The target is ThiS, a small sulfur-carrier protein of thiamine biosynthesis, from a Gemmatimonadota bacterium. Its site combines a strand running into a glycine-rich C-terminal tail with a neighboring, largely hydrophobic patch.

Target sequence: MVSGNNKIEAMVNGETREIAKGLLVSELLESLELNPLLVVVELNEVIVSRERFSEIEICHGDKVELVHFVGGG

Starting antibody Fv: VH: EVQLVESGGGLVKPGGSLRLSCAASGFTFSGSLMNWVRQAPGKGLEWVGRIDLKIYGYPTDYAAPVKGRFTISRDDSKNTLYLQMNSLKSEDTAVYYCTTIGQRYGDKYEPGYWGQGTLVTVSS VL: QSVLTQPPSVSGAPGQRVTISCTGSSSISLSSYEVYWYQQLPGTAPKLIIYGDDKRPSGVPDRFSASKSGPSASLAITGLQAEDEADYYCQSIDVGGIVRMVFGTGTKVTVL

The two are predicted to dock like this:
């Protein structure tokens, strides 16, 4: 189904989200307005290096953990 | 209970060297960005530098006045942050604080932590 | 290097409201990044009183509030008390390839 092919479900910080099929890690961060220099990304229990954010596609059923360093505290 | 405890401050002559330590406990030190912030007597807070996580190869960055003279390192196995200060100048006289930066995971916020500071005095 | 500009001092009588401004420069946009506020009592380390532009950590009284509009942020203290006499700093970040903390110049609050 074409409409079924436009979206996937992934878990982001313990909450299920619908995201675009083919969305890259870098694009997820952009959609959440997160600065990649301030984020640690764990995808399926493996930490993703920053240079790979624009290479890795989020797939259906993926578990994404984002720790955002917020600039102060 | 989170603690950050700086040590190694003292009196040193211009041109001298000093090494500060910051002992951390009560949180996951290896997962935290660490900063040094200083405050000259009667003056404001000034960022000194930062050290990032092991997965990124411990990259560092420094404020212009200290670049080339100060080196930040960390030993995650000992939960300890270090500041090596070389070629000290009178302008480096300050209380030095180690800090973490705040973190957000979903809607949960964890604040950054500050130590109580250690005084460095650079004087003839 | 880059700093956030604050007035050097403000004062008020007990029970009054005081406000402290914090403004960026051409190189530091407060609209892009969160603003933090710290209280520093004499002889102590800074204490976080506002995070995320306008949120209070647990234990900070609601007479402390903050807001951010465009290039400016503001901290307000209502019901001013003698214990509020301290130095106050805003803080944000500067992102020009490297992420750096940027502090305000500091404001001394005097309770008359």
């Amino acid at each position: 189904m074409v409409s079924g092919n436009n979206k996937i479900e992934a878990m982001v910080n313990g909450e299920t989200r619908e995201i675009a099929k083919g969305l890259l890690v870098s694009e997820l961060l952009e959609s959440l307005e997160l600065n990649p220099l301030l984020v640690v990304v764990e995808l399926n229990e493996v930490i993703v290096s920053r240079e790979r954010f624009s290479e890795i596609e989020i797939c259906h059923g993926d578990k994404v953990e984002l720790v955002h360093f917020v600039g102060g505290g | 209970e989170v603690q950050l405890v700086e040590s190694g401050g003292g009196l040193v002559k211009p041109g001298g060297s000093l090494r500060l330590s910051c002992a951390a406990s009560g949180f996951t030190f290896s997962g935290s960005l660490m900063n040094w912030v200083r405050q000259a007597p009667g003056k404001g807070l000034e960022w000194v530098g930062r050290i990032d996580l092991k997965i990124y190869g411990y990259p560092t960055d420094y404020a212009a006045p200290v670049k080339g003279r100060f080196t930040i390192s960390r030993d995650d196995s000992k939960n300890t942050l270090y500041l090596q200060m070389n070629s000290l100048k009178s302008e480096d006289t300050a209380v030095y604080y180690c800090t973490t930066i705040g973190q957000r995971y979903g809607d949960k916020y964890e604040p950054g932590y500050w130590g109580q500071g250690t005084l460095v005095t650079v004087s003839s | 290097q880059s700093v956030l500009t604050q007035p050097p001092s403000v004062s008020g009588a007990p029970g009054q409201r005081v406000t402290i401004s914090c403004t960026g420069s051409s190189s530091i946009s407060l609209s892009s990044y969160e603003v933090y506020w710290y209280q520093q009592l004499p002889g102590t380390a800074p204490k976080l009183i506002i995070y995320g532009d306008d949120k209070r950590p647990s234990g900070v009284p609601d007479r402390f509030s903050a807001s951010k509009s465009g290039p400016s942020a503001s901290l307000a203290i209502t019901g001013l008390q003698a214990e509020d006499e301290a130095d106050y700093y805003c803080q944000s970040i500067d992102v020009g390839g490297i992420v750096r903390m940027v502090f305000g110049t500091g404001t001394k609050v005097t309770v008359l």

Numbering is sequential along each chain. All structures and effects on binding come from computation, with nothing measured experimentally. Each round makes one replacement in the template, the best design so far.

Round 1. Heavy-chain Asp52, in CDR-H2, forms a salt bridge with target Arg50. What does Asp52Gly do?

Prediction: It scores level with the template, so Asp52 stays. Glycine makes no steady contact, suggesting the bridge contributes little.

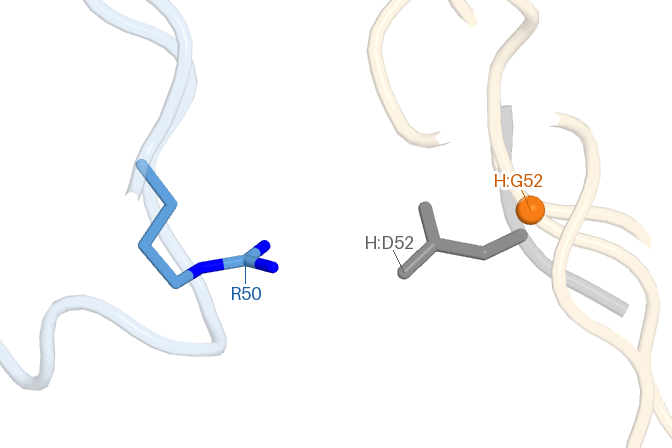
Heavy-chain Asp52Gly near target Arg50, with the old side chain gray, the new orange and target residues blue. The close-ups each come from a single predicted structure, whose polar contacts are dashed; only those that persist from model to model count as bonds in the text.

Round 2. Light-chain Tyr36, in CDR-L1, lies against the target's tail, Val70 through Gly73. How does Tyr36Phe fare?

Prediction: It is computed to be favorable and enters the template. Phenylalanine covers the same residues, perhaps without the cost of burying a hydroxyl.

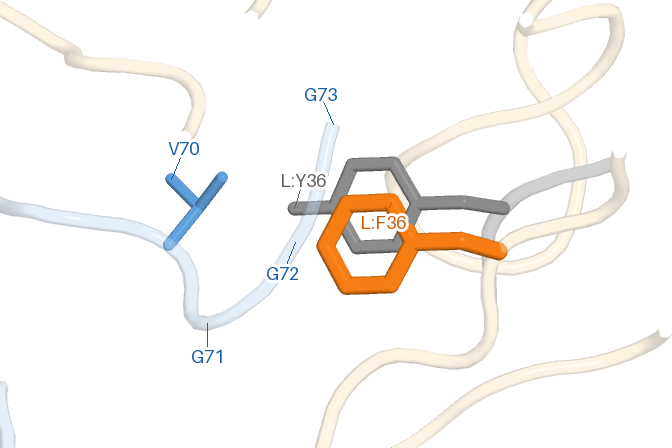
Light-chain Tyr36Phe beside target Val70 through Gly73.

Round 3. Heavy-chain Gly102, in CDR-H3, makes backbone-to-backbone hydrogen bonds with target Val70 and Gly72. What follows from Gly102Leu?

Prediction: It scores far below the template, and no reliable complex emerges. Such close backbone pairing probably leaves no room for leucine.

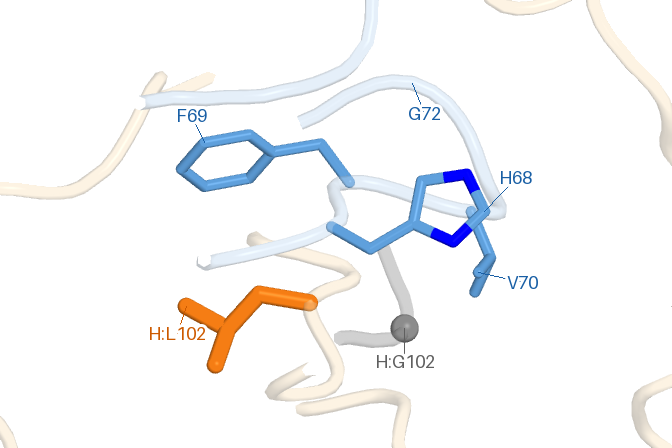
Heavy-chain Gly102Leu with target His68, Phe69, Val70 and Gly72.

Round 4. Heavy-chain Tyr109, in CDR-H3, rests on target Val70. What about Tyr109Gln?

Prediction: The two score about equally, and tyrosine remains. Glutamine also reaches Val70, so this contact seems not to need a ring.

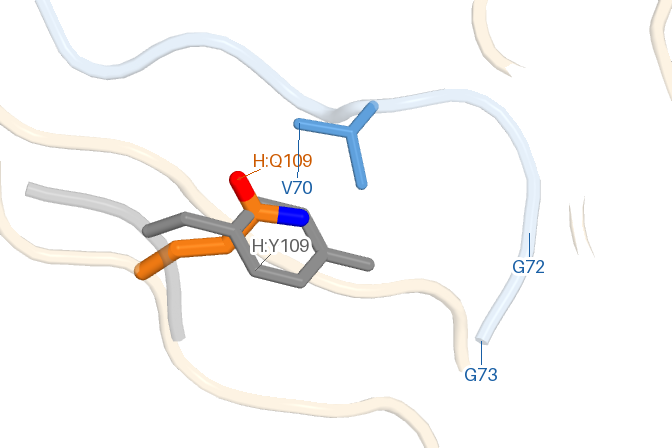
Heavy-chain Tyr109Gln with target Val70, Gly72 and Gly73.

Round 5. Heavy-chain Tyr56, in CDR-H2, touches target Val40 and Arg50. How does Tyr56Trp compare?

Prediction: It is superior by the score and is carried forward. Tryptophan keeps both contacts and adds target Ser49, so its broader ring may cover this patch more fully.

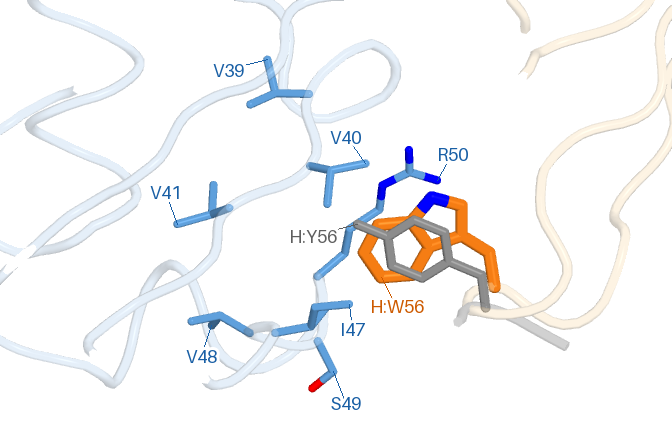
Heavy-chain Tyr56Trp near target Val40, Ser49 and Arg50.

Round 6. Heavy-chain Gly112, in CDR-H3, only grazes target Gly73. What is the effect of Gly112Pro?

Prediction: It is computed to be strongly unfavorable, with no dependable binding arrangement. Proline restricts the backbone and lacks an amide hydrogen, which may distort the loop.

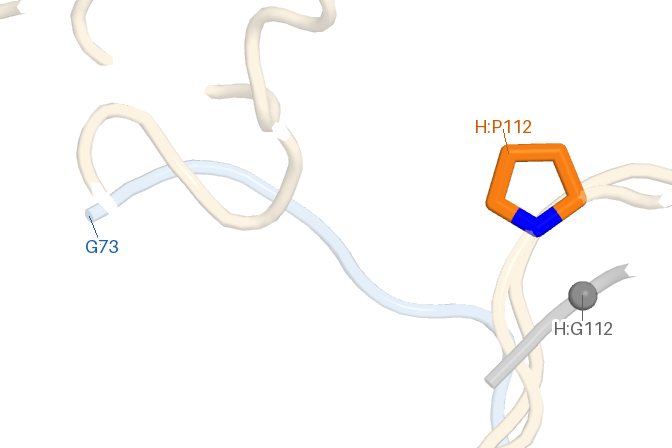
Heavy-chain Gly112Pro beside target Gly73.

Round 7. Heavy-chain Arg104, in CDR-H3, pairs its backbone with that of target His68 and leans on Val70. How does Arg104Asp do?

Prediction: It is far inferior by the score, and its placement is uncertain. Short, negative aspartate may lose the Val70 packing and unsettle the backbone pairing.

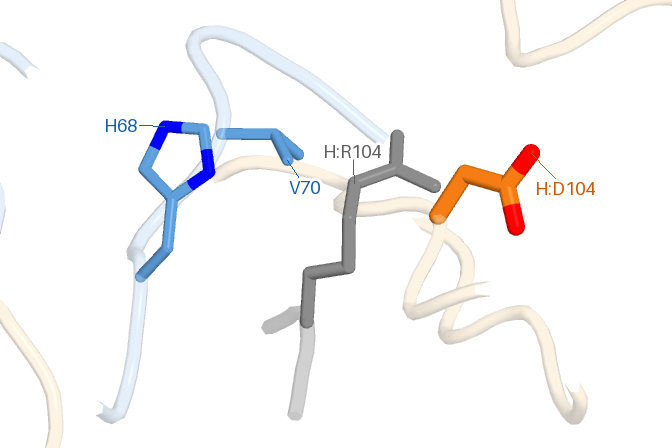
Heavy-chain Arg104Asp laid onto the template's pose, with target His68 and Val70.

Round 8. Light-chain Phe36 spans target Val70 through Gly73. What happens with Phe36Ser?

Prediction: The variant scores well below the template, a large drop. Serine touches Gly72 and hydrogen-bonds to the Gly73 backbone but loses Val70 and Gly71. Light-chain Tyr33 and Ile93 gain target Leu38, while heavy-chain Ile101 loses Phe69 and Gly72. The tail probably needs a broader support than serine offers.

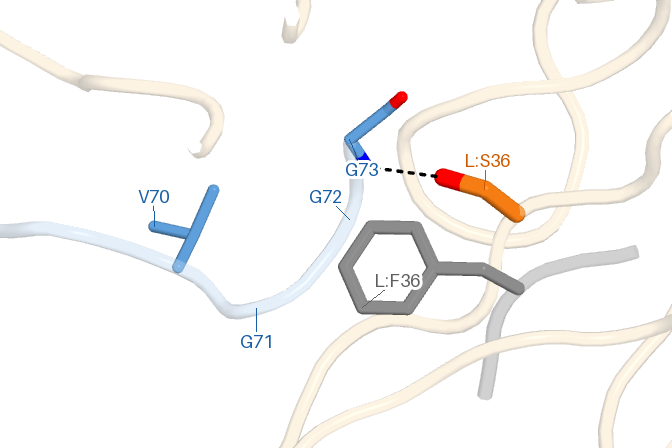
Light-chain Phe36Ser beside target Val70 through Gly73.

Round 9. Heavy-chain Trp56 contacts target Val40, Ser49 and Arg50. What does Trp56Phe bring?

Prediction: It is computed to be highly unfavorable, yielding no trustworthy complex. Phenylalanine lacks the polar group of tyrosine or tryptophan, which might matter beside Arg50, but the contacts do not explain so large a fall.

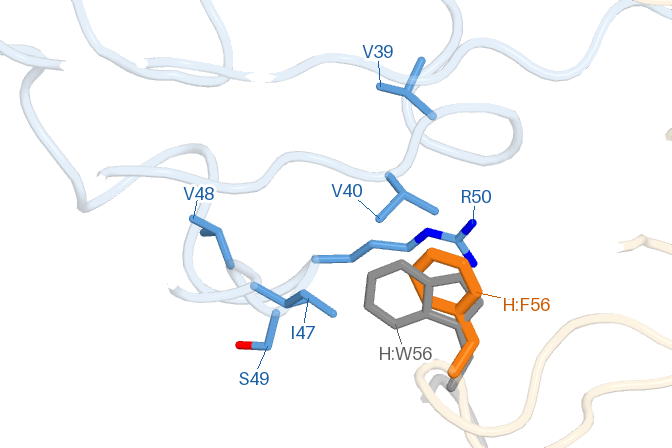
Heavy-chain Trp56Phe laid onto the template's pose, near target Val40, Ser49 and Arg50.

Round 10. Heavy-chain Gly31, in CDR-H1, brushes target Phe69. Where does Gly31Glu land?

Prediction: The score is essentially unchanged, and glycine stays. Glutamate is just as marginal a contact, so it likely points into solvent.

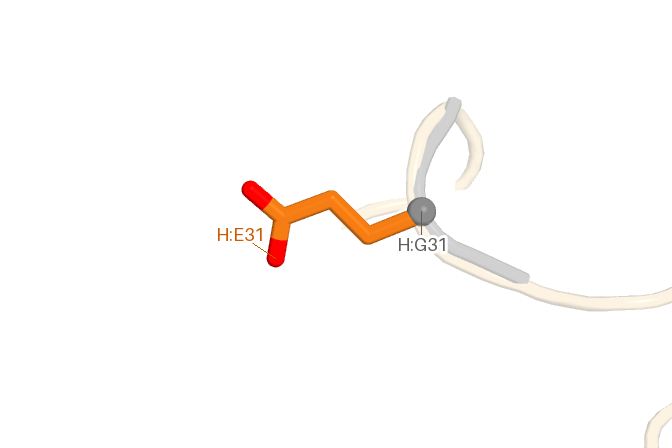
Heavy-chain Gly31Glu, with no target residue close enough to be drawn.

Round 11. Heavy-chain Leu33, in CDR-H1, sits against target Phe69. What comes of Leu33Arg?

Prediction: It scores below the template. Arginine still meets Phe69, but the salt bridge from heavy-chain Asp52 to target Arg50 disappears. Given round 1, placing a charge in hydrophobic surroundings is the likelier cost.

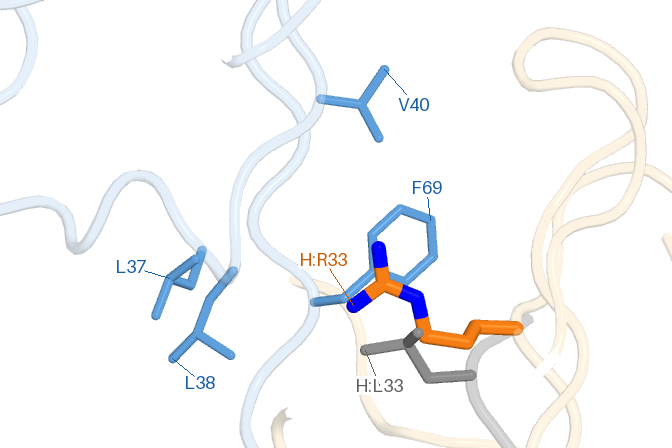
Heavy-chain Leu33Arg with target Leu37, Leu38, Val40 and Phe69.

Round 12. Light-chain Val99, in CDR-L3, nestles against target Leu37 and Leu38. How does Val99His fare?

Prediction: By the score it is greatly inferior. Histidine keeps both contacts and adds a hydrogen bond to the Leu37 backbone, so the contacts alone give no explanation. A bulkier, polar ring may suit these leucines poorly.

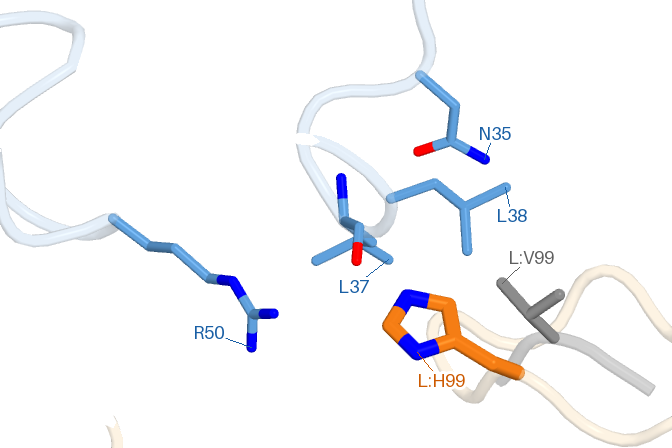
Light-chain Val99His near target Asn35, Leu37 and Leu38.

Round 13. Light-chain Phe36 still lies along target Val70 through Gly73. What does Phe36Leu do?

Prediction: It is computed to be unfavorable. Leucine holds only Gly71 and Gly72, although heavy-chain Arg104 gains packing on target His68. With leucine costing less than serine, a wide, flat, nonpolar face appears to fit best.

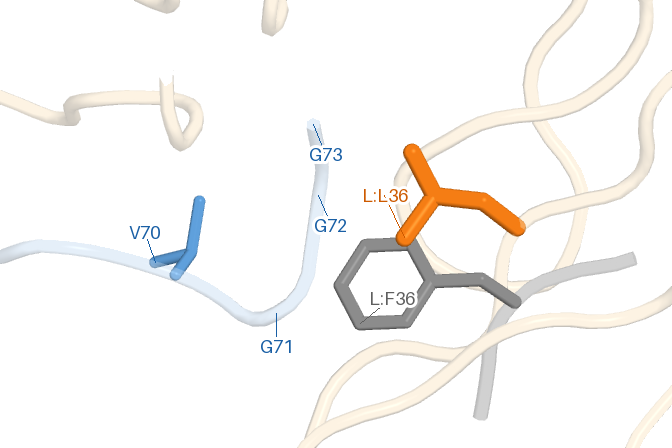
Light-chain Phe36Leu beside target Val70 through Gly73.

Round 14. Light-chain Met101, in CDR-L3, has only slight contact with target Gly71 and Gly72. What about Met101Tyr?

Prediction: It scores far below the template, and the complex cannot be modelled with confidence. A rigid ring may crowd the tail where flexible methionine fits.

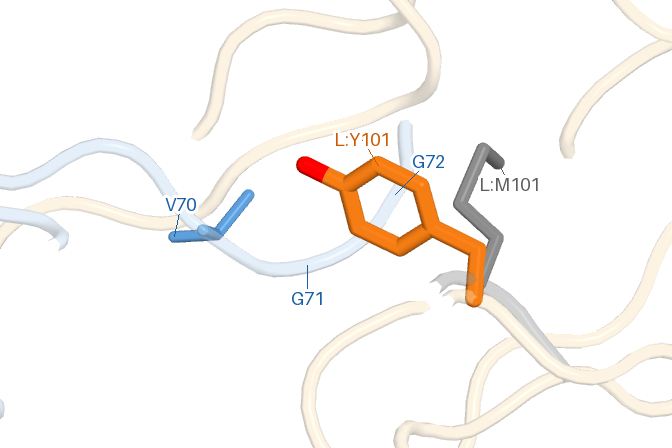
Light-chain Met101Tyr laid onto the template's pose, with target Val70, Gly71 and Gly72.

Round 15. Heavy-chain Gln103, in CDR-H3, lies on target Val67 and Phe69. How does Gln103Asp compare?

Prediction: It is computed to be severely unfavorable, leaving the binding position in doubt. Aspartate presumably offers less reach and brings an unpaired charge to two hydrophobic residues.

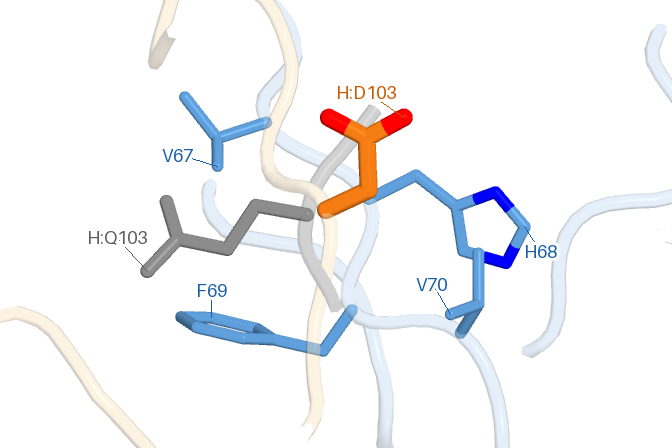
Heavy-chain Gln103Asp laid onto the template's pose, with target Val67 through Val70.

Round 16. Heavy-chain Ile101, in CDR-H3, touches target Phe69 and Gly72. What follows from Ile101Trp?

Prediction: It scores far above the template and takes its place. Tryptophan contacts Leu38, Phe69, Val70 and Gly71. Heavy-chain Tyr109 and Gly112 gain hydrogen bonds to the Gly72 backbone, and Trp114 to that of Gly73. Light-chain Gln91 loses its bond to Gly71, and Val99 its contact with Leu38. The large ring probably bridges the hydrophobic patch and the tail, seating the tail against the heavy chain.

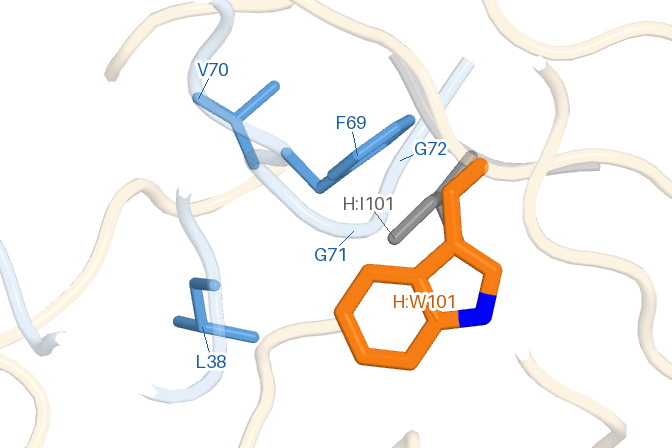
Heavy-chain Ile101Trp with target Leu38 and Phe69 through Gly72.

Round 17. Heavy-chain Trp56 now rests on target Val40 and Arg50. What is the effect of Trp56Asp?

Prediction: It roughly ties the template, so tryptophan stays. Aspartate leaves Val40 but packs against Arg50, forming a salt bridge and a hydrogen bond to its backbone. Heavy-chain Leu53 moves from target Phe69 to Val40, Ile55 moves from Val40 to Ile47 and Ser49, and Trp101 loses Val70. Charge pairing apparently makes up for the missing ring.

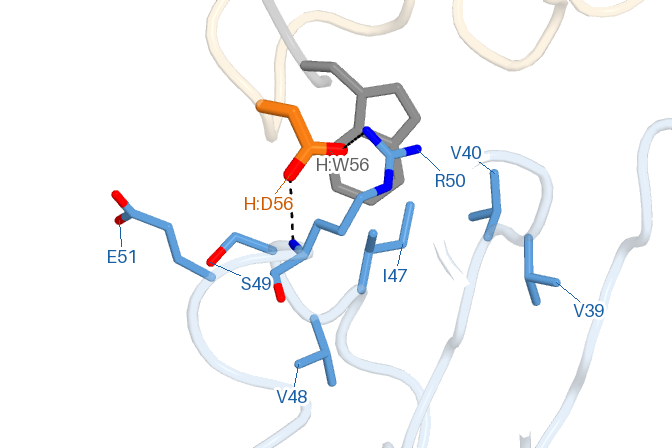
Heavy-chain Trp56Asp near target Val40, Ile47, Ser49 and Arg50.

The best design carries light-chain Tyr36Phe and heavy-chain Tyr56Trp+Ile101Trp. It scores far above the start, and its interface is predicted with confidence.

Final sequence: VH: EVQLVESGGGLVKPGGSLRLSCAASGFTFSGSLMNWVRQAPGKGLEWVGRIDLKIWGYPTDYAAPVKGRFTISRDDSKNTLYLQMNSLKSEDTAVYYCTTWGQRYGDKYEPGYWGQGTLVTVSS VL: QSVLTQPPSVSGAPGQRVTISCTGSSSISLSSYEVFWYQQLPGTAPKLIIYGDDKRPSGVPDRFSASKSGPSASLAITGLQAEDEADYYCQSIDVGGIVRMVFGTGTKVTVL

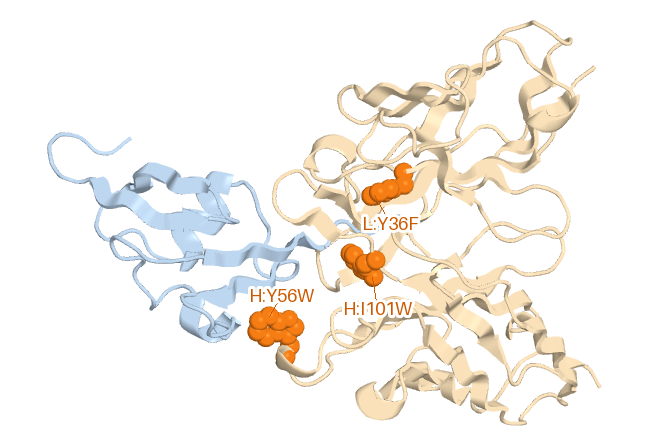
The final complex, with the target pale blue, the binder pale orange and side chains differing from the start as orange spheres.

The predictions favor a binder that pairs with the target's backbone from His68 into the tail while covering the hydrophobic residues alongside. CDR-H3 carries much of this: tryptophan at heavy-chain 101 across target Leu38 and Phe69, glycine at 102 and 112 for close approach, and the long side chains of Gln103 and Arg104 over target Val67, Phe69 and Val70. The tail prefers phenylalanine at light-chain 36 and methionine over tyrosine at light-chain 101. Nonpolar heavy-chain Leu33 and light-chain Val99 are worth keeping. Near target Arg50, heavy-chain 56 accepts tryptophan or, in the Trp101 design, aspartate. Heavy-chain 31, 52 and 109 tolerate the replacements tried.

The predictions disfavor bulk or proline where the tail passes closely, charge against the hydrophobic residues, smaller side chains at light-chain 36, histidine at light-chain 99 and phenylalanine at heavy-chain 56.